# Swapping side chains in a minibinder against a Streptomyces polyketide synthase

The target was a polyketide synthase, possibly a single domain of it, from an unclassified Streptomyces.

Target sequence: MSSNIHPHSQEGLEAWLAEQIATHVGVPSGQILPDVDFADHGLESVSAFVLCGDIETYLDLAIEPTAAWDHPTVRALAQYLRGQLDLRDGPELSGLGSAKDHGGAGS

Starting minibinder: SSLSAEELLNLKAKIARLEAYLEAVVERYEERREKAHSEEERERVDWLGDFIDDFVEELAELRAEVAAAA

Every structure and every effect on binding described here was computed, not measured.

## Round 1: Y21F + R32L + F51Y

In the Y21F + R32L + F51Y variant, predicted recognition of the target was poorer than in the starting design. No reliable pose emerged. On binder helix 1, Y21 had hydrogen-bonded to the backbone of target P65, while R32 had bonded to target T66 and paired with D70. Neither replacement could form such bonds. On helix 2, F51Y added a hydroxyl among target S45, A48, F49 and W69. Any of these changes could have been responsible.

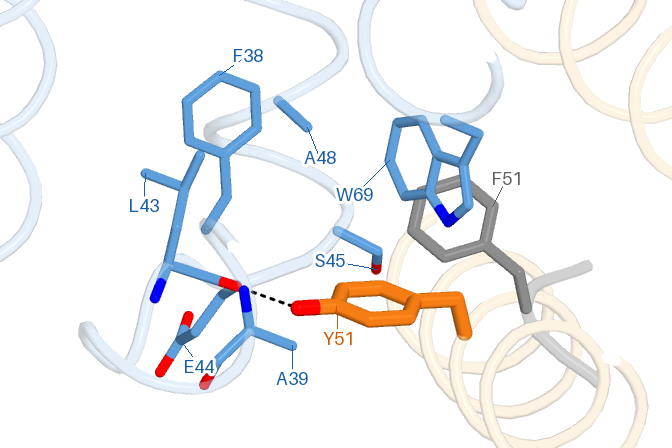
F51Y near target S45, A48 and W69, with the old side chain gray, the new one orange and target residues blue. Dashes in these pictures mark polar contacts in a single prediction; the text follows the consensus of the predictions, so the two can differ.

## Round 2: R28M + L48G + D54E

The computed binding verdict on R28M + L48G + D54E was that it had worsened. The complex could not be modeled with confidence. Methionine could not keep the salt bridge from binder R28 to target E64. Glycine removed the leucine lying against target W69 and may also have loosened helix 2. Binder D54 had only grazed target S45.

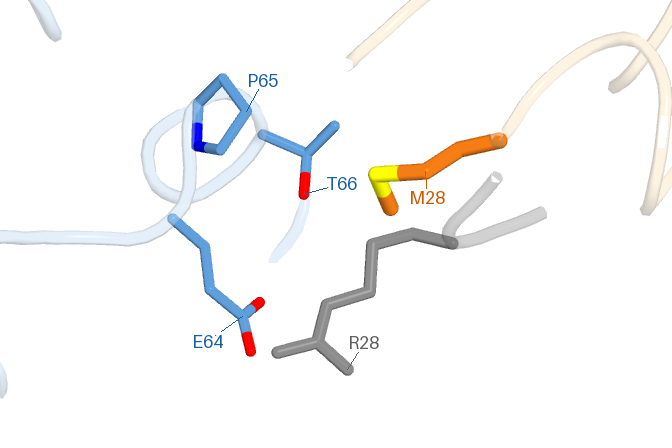
R28M beside target E64, P65 and T66.

## Round 3: R32E + L48V + F51Y

Binding-wise, the R32E + L48V + F51Y variant was predicted to be impaired. Again the binder's placement was uncertain. R32E put a negative charge where arginine had paired with target D70, plausibly turning attraction into repulsion. L48V shortened a side chain touching target W69, and F51Y made its neighbor more polar. The starting design remained the incumbent.

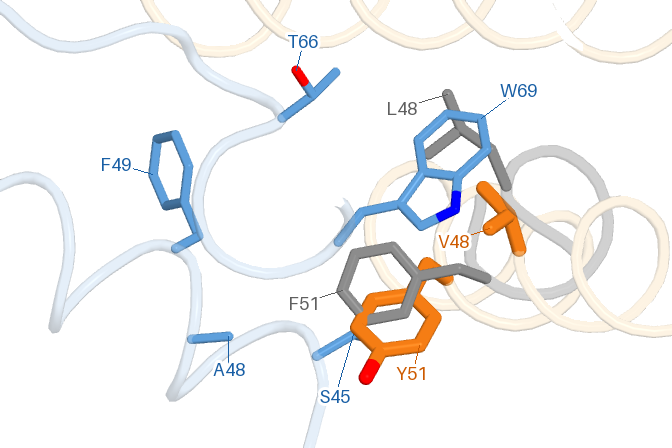
F51Y and L48V with target S45, A48, F49, T66 and W69.

## Round 4: E58Q

When E58Q was modeled, the complex with the target was stabilized. E58, on binder helix 2, had rested against target V46 and bonded to its backbone, but lay close to the like-charged target E44. Glutamine, similar in size but neutral, kept the V46 contact and hydrogen-bonded to target S45. Relief of repulsion was the likely benefit. Binder D54 also bonded to S45, and binder Y21 moved from target F49 toward G53. This variant became the incumbent.

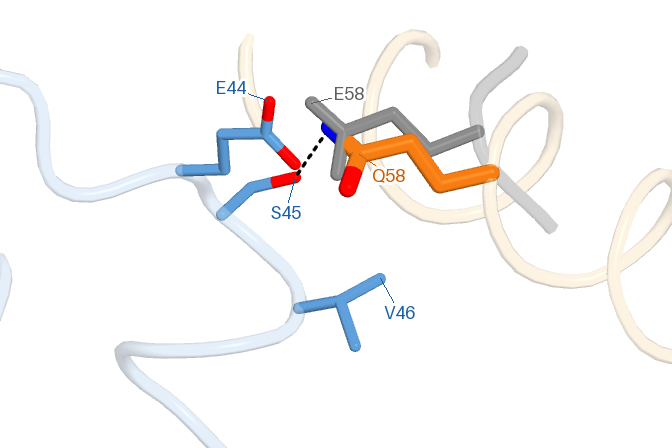
E58Q next to target E44, S45 and V46.

## Round 5: K14E + Y21F + L48I

One would expect the K14E + Y21F + L48I variant to bind far more weakly than the incumbent. It had no dependable pose. Binder Y21 had been hydrogen-bonding to target E56 and the G53 backbone, which a phenylalanine side chain could not do. L48I reshaped the contact with target T66 and W69, and K14E reversed a charge at the fringe, near target V50. Their separate costs were unknown.

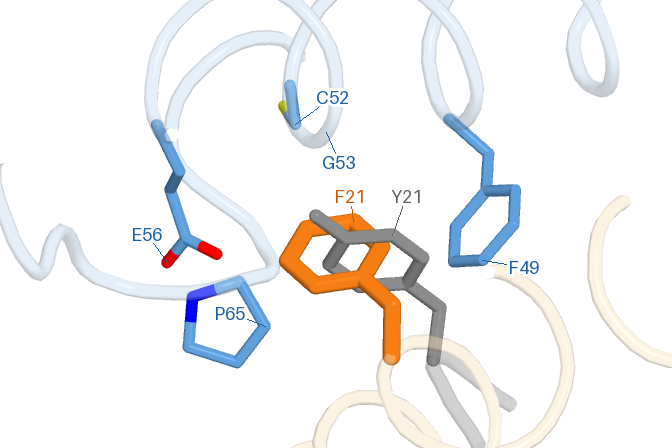
Y21F with target F49, C52, G53, E56 and P65.

## Round 6: V25A

In the model, the V25A variant looked like a worse binder than the incumbent. V25, on binder helix 1, had touched target F49, P65 and T66, whereas alanine reached only F49. Binder Y21 regained contact with F49, but this evidently did not compensate. With the neighboring side chains unchanged, trimming the valine probably left a gap.

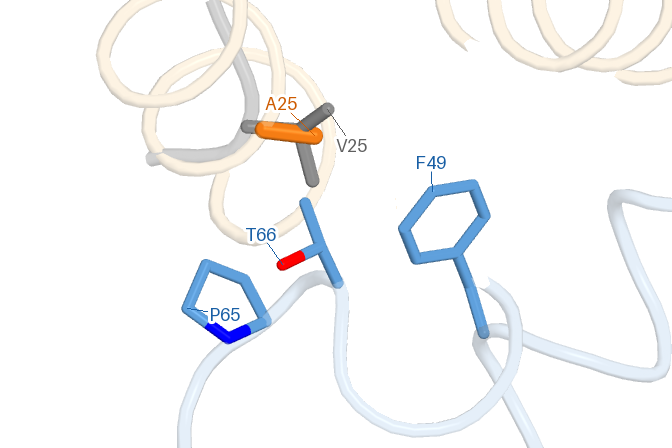
V25A facing target F49, P65 and T66.

## Round 7: Y21S

In the Y21S variant, predicted recognition of the target was poorer than in the incumbent. No convincing arrangement of the chains was found. The binder's tyrosine had covered target C52 and G53 and reached E56. Serine kept a hydroxyl but was probably too short to replace those contacts, on which this version of the binder seemed to rely.

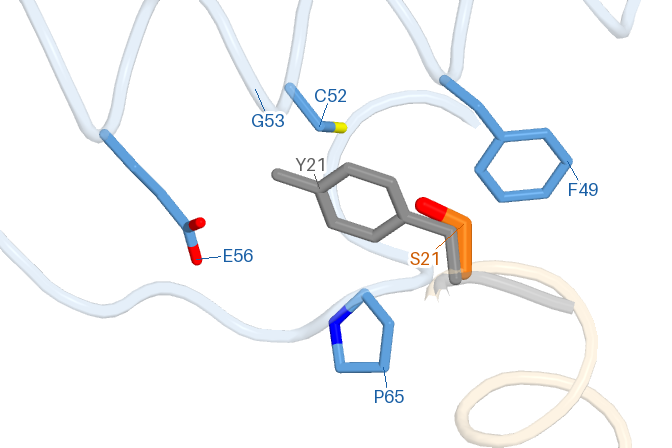
Y21S laid onto the earlier design's pose, near target F49, C52, G53 and E56.

## Round 8: Y21H + L48W + F55R

For Y21H + L48W + F55R, the predicted binding verdict was roughly steady. The pose shifted. Binder H21 lay against target F49, C52 and G53, bonding to the backbone there. Binder W48 met target P65 instead of T66 and W69, and binder R55 kept target F49 but gave up V46. Binder R28 exchanged target E64 for E56, and binder R17 paired with target D54. Gains and losses apparently canceled, and the incumbent stayed.

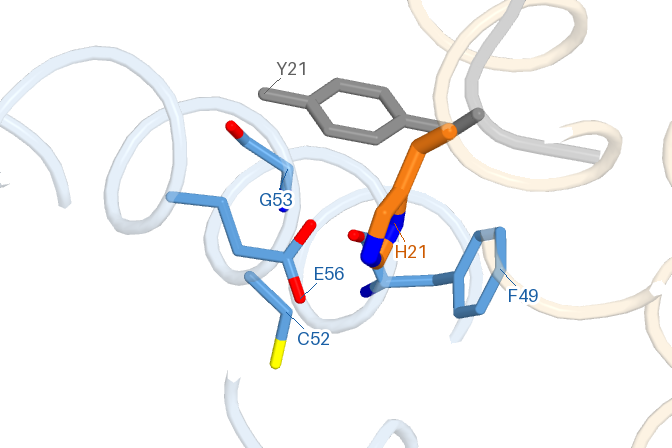
Y21H with target F49, C52, G53 and E56, the old binder laid onto the new pose.

## Round 9: E43Q

Binding-wise, the E43Q variant was predicted to be essentially unchanged. Neither residue at this position on binder helix 2 made lasting contact with the target. The swap that had helped at position 58 was not kept here, presumably because there was no nearby target acid to repel the glutamate.

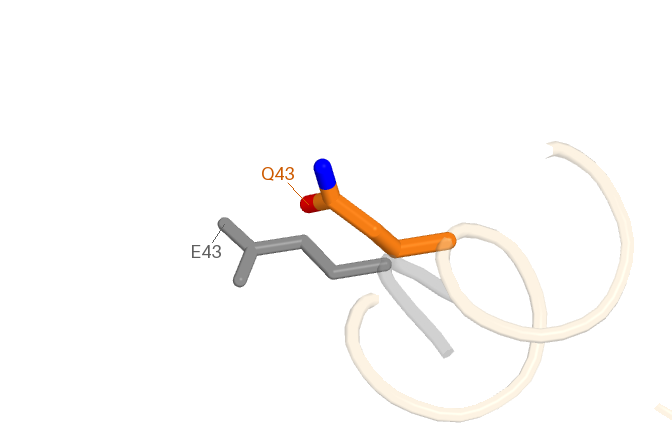
E43Q, with no target residue close enough to be drawn.

## Round 10: S2N + Y21S + L22I

When S2N + Y21S + L22I was modeled, the complex was stabilized. Binder residue 2, in a loop, stayed clear of the target. In a shifted pose, binder S21 and I22 both met target F49, which L22 had not done. Binder K14 gained target E44 and V46, and binder R17 gained V50, while the R28 bridge to target E64 was lost.

Y21S alone had been unfavorable, so its effect depended on its partners. Isoleucine against the F49 ring was a plausible compensation, though it was never tested alone. All three swaps entered the incumbent.

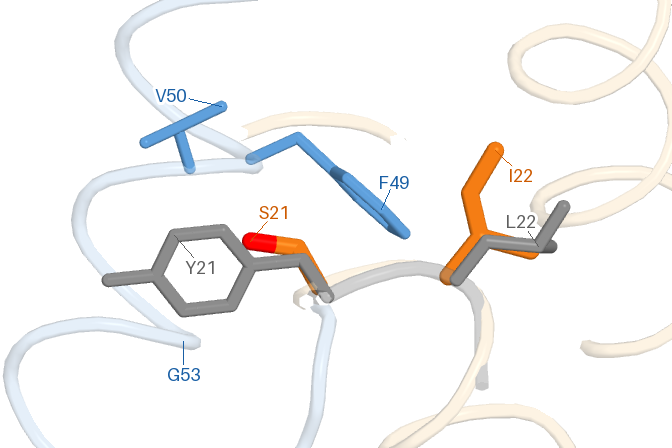
Y21S and L22I with target F49, V50 and G53, the old binder laid onto the new pose.

## Round 11: R17T + R28Y + Q58M

The R17T + R28Y + Q58M variant would be expected to bind much more weakly than the incumbent. Its position on the target was unresolved. Binder R17 and R28 had formed salt bridges with target D54 and E56, respectively, and both charges were now gone. Q58M also removed the amide beside target V46. Losing the charge pairs may have mattered, but no swap was isolated.

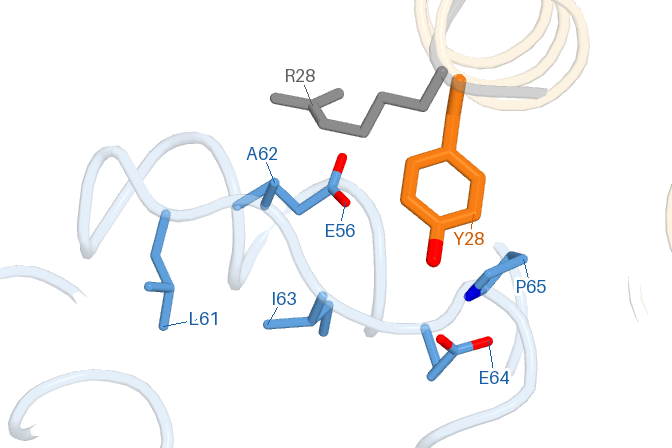
R28Y laid onto the earlier design's pose, near target E56, A62 and E64.

## Round 12: L18A + R28Q + F51I

The L18A + R28Q + F51I variant looked, computationally, like a worse binder than the incumbent. The pose moved. Binder A18 retained target V46 but lost F49, and binder I51 retained F49 and W69 but lost P65 and T66. Binder Q28 hydrogen-bonded to target E64 in place of the salt bridge to E56. Binder K14, R32 and R44 also lost salt bridges. Thinner nonpolar contact and weaker charge pairing probably both contributed.

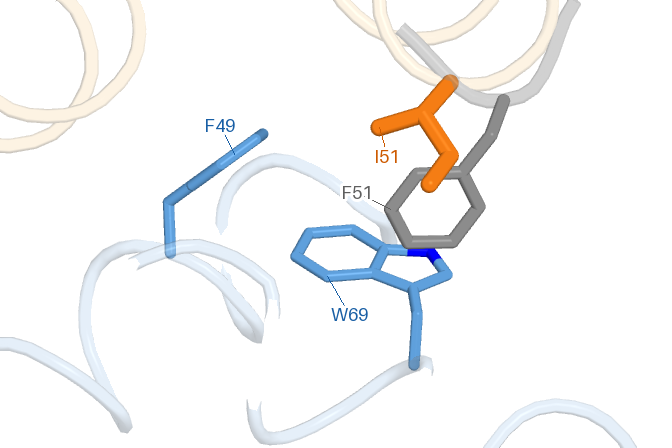
F51I against target F49 and W69, the old binder laid onto the new pose.

## Round 13: V25A + F55A + A60D

In the V25A + F55A + A60D variant, predicted recognition of the target was greatly improved over the incumbent. Binder A55 lost the phenylalanine's contact with target W69 but still touched S45, V46 and F49, and its backbone now hydrogen-bonded to S45. Binder A25 kept target F49 but lost P65, and binder D60 made no persistent contact. As the pose shifted, binder A24 and R28 reached P65 and R28 recovered its bridge to target E64, while binder K14 and R17 lost contacts.

V25A alone had been unfavorable in an earlier background. Here, the paired alanines may have let both helices settle around F49, although no single swap could be credited. All three were carried forward.

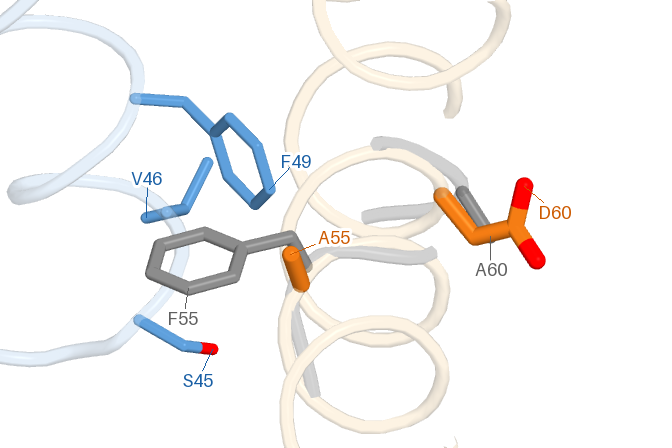
F55A and A60D, with target S45, V46 and F49 drawn and the old binder laid onto the new pose.

## Round 14: R44V

The computed verdict on R44V was that binding had worsened sharply. R44, on binder helix 2, had only brushed target W69, while valine touched target P65 in a different pose. So marginal a contact did not explain the size of the loss. The arginine's charge may have helped orient the binder on this acidic target.

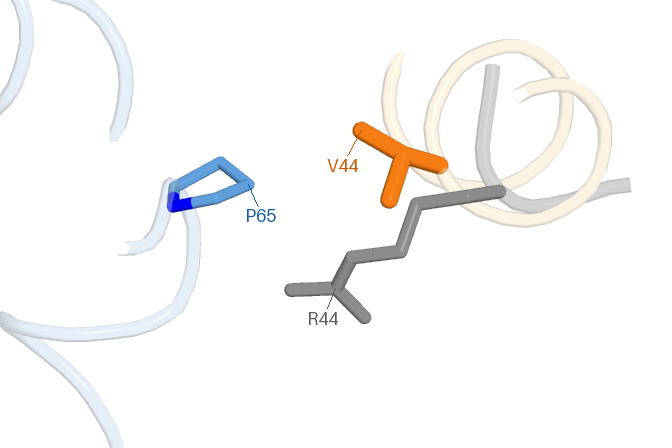
R44V near target P65, the old binder laid onto the new pose.

## Round 15: R17K + W47E + E65I

Binding-wise, the R17K + W47E + E65I variant was predicted to be about the same as the incumbent. Binder R17 no longer held the target, and lysine only skimmed target T57. Binder residue 47 grazed target W69 as either tryptophan or glutamate, and binder residue 65 stayed out of contact. These positions appeared peripheral, and the swaps were not kept.

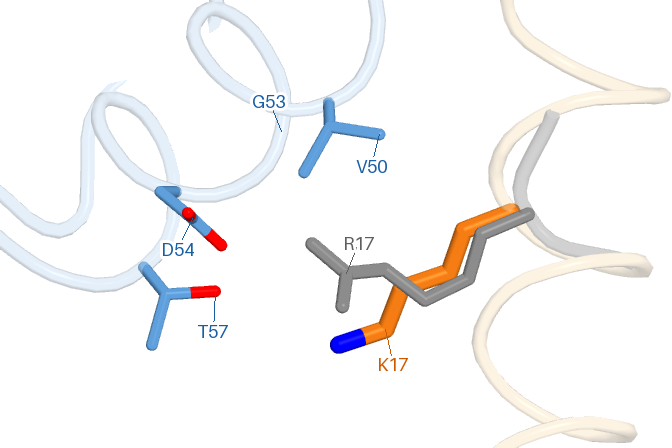
R17K near target V50, G53, D54 and T57.

## Round 16: R32N + I52V + Q58Y

When R32N + I52V + Q58Y was modeled, the complex was strongly destabilized. No trustworthy pose resulted. Asparagine lacked the charge and reach with which binder R32 had held target D70 and T66. Q58Y put a bulky ring where glutamine had fitted against target E44 and V46, bonding to the V46 backbone. Binder I52 had scarcely met target F49. Disturbing both ends of the interface was a likely cause.

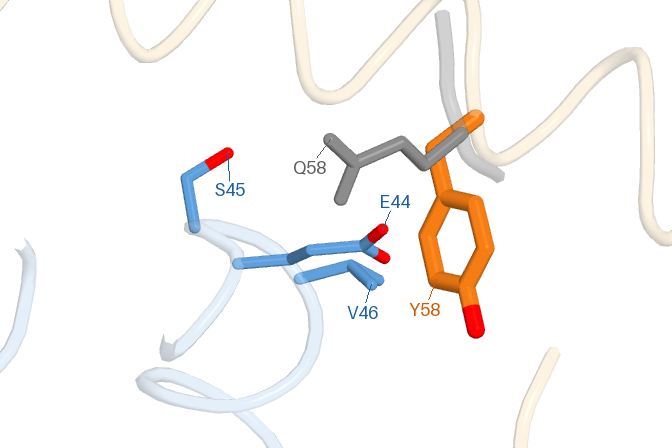
Q58Y laid onto the earlier design's pose, beside target E44, S45 and V46.

## The final design and the target's preferences

The best design came from round 13 and carried S2N + Y21S + L22I + V25A + F55A + E58Q + A60D. Its interface was modeled with confidence, and its predicted binding was far better than that of the start.

Final sequence: SNLSAEELLNLKAKIARLEASIEAAVERYEERREKAHSEEERERVDWLGDFIDDAVEQLDELRAEVAAAA

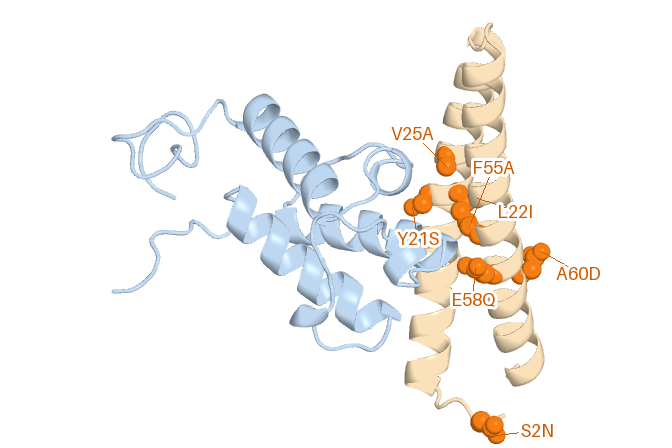
The whole final complex, with the target pale blue, the binder pale orange and side chains that differ from the start as orange spheres.

The predictions favored a nonpolar center around target V46, F49 and W69. Binder L18, I22 and F51 supplied substantial hydrophobic side chains against F49, L48 covered target T66 and W69, and A24 met target P65. Small residues at binder positions 21, 25 and 55 were favored in combination, but shrinking 21 or 25 alone was not.

At the acidic edges, the predictions favored binder R28 and R32 opposite target E64 and D70, a neutral glutamine at 58 beside target E44, and retention of binder R44. The clearest things to avoid were an acid at 58 and valine at 44. Replacing R28, R32 or F51, shortening L48, or putting methionine or tyrosine at 58 also accompanied weaker predicted binding, though always alongside other swaps.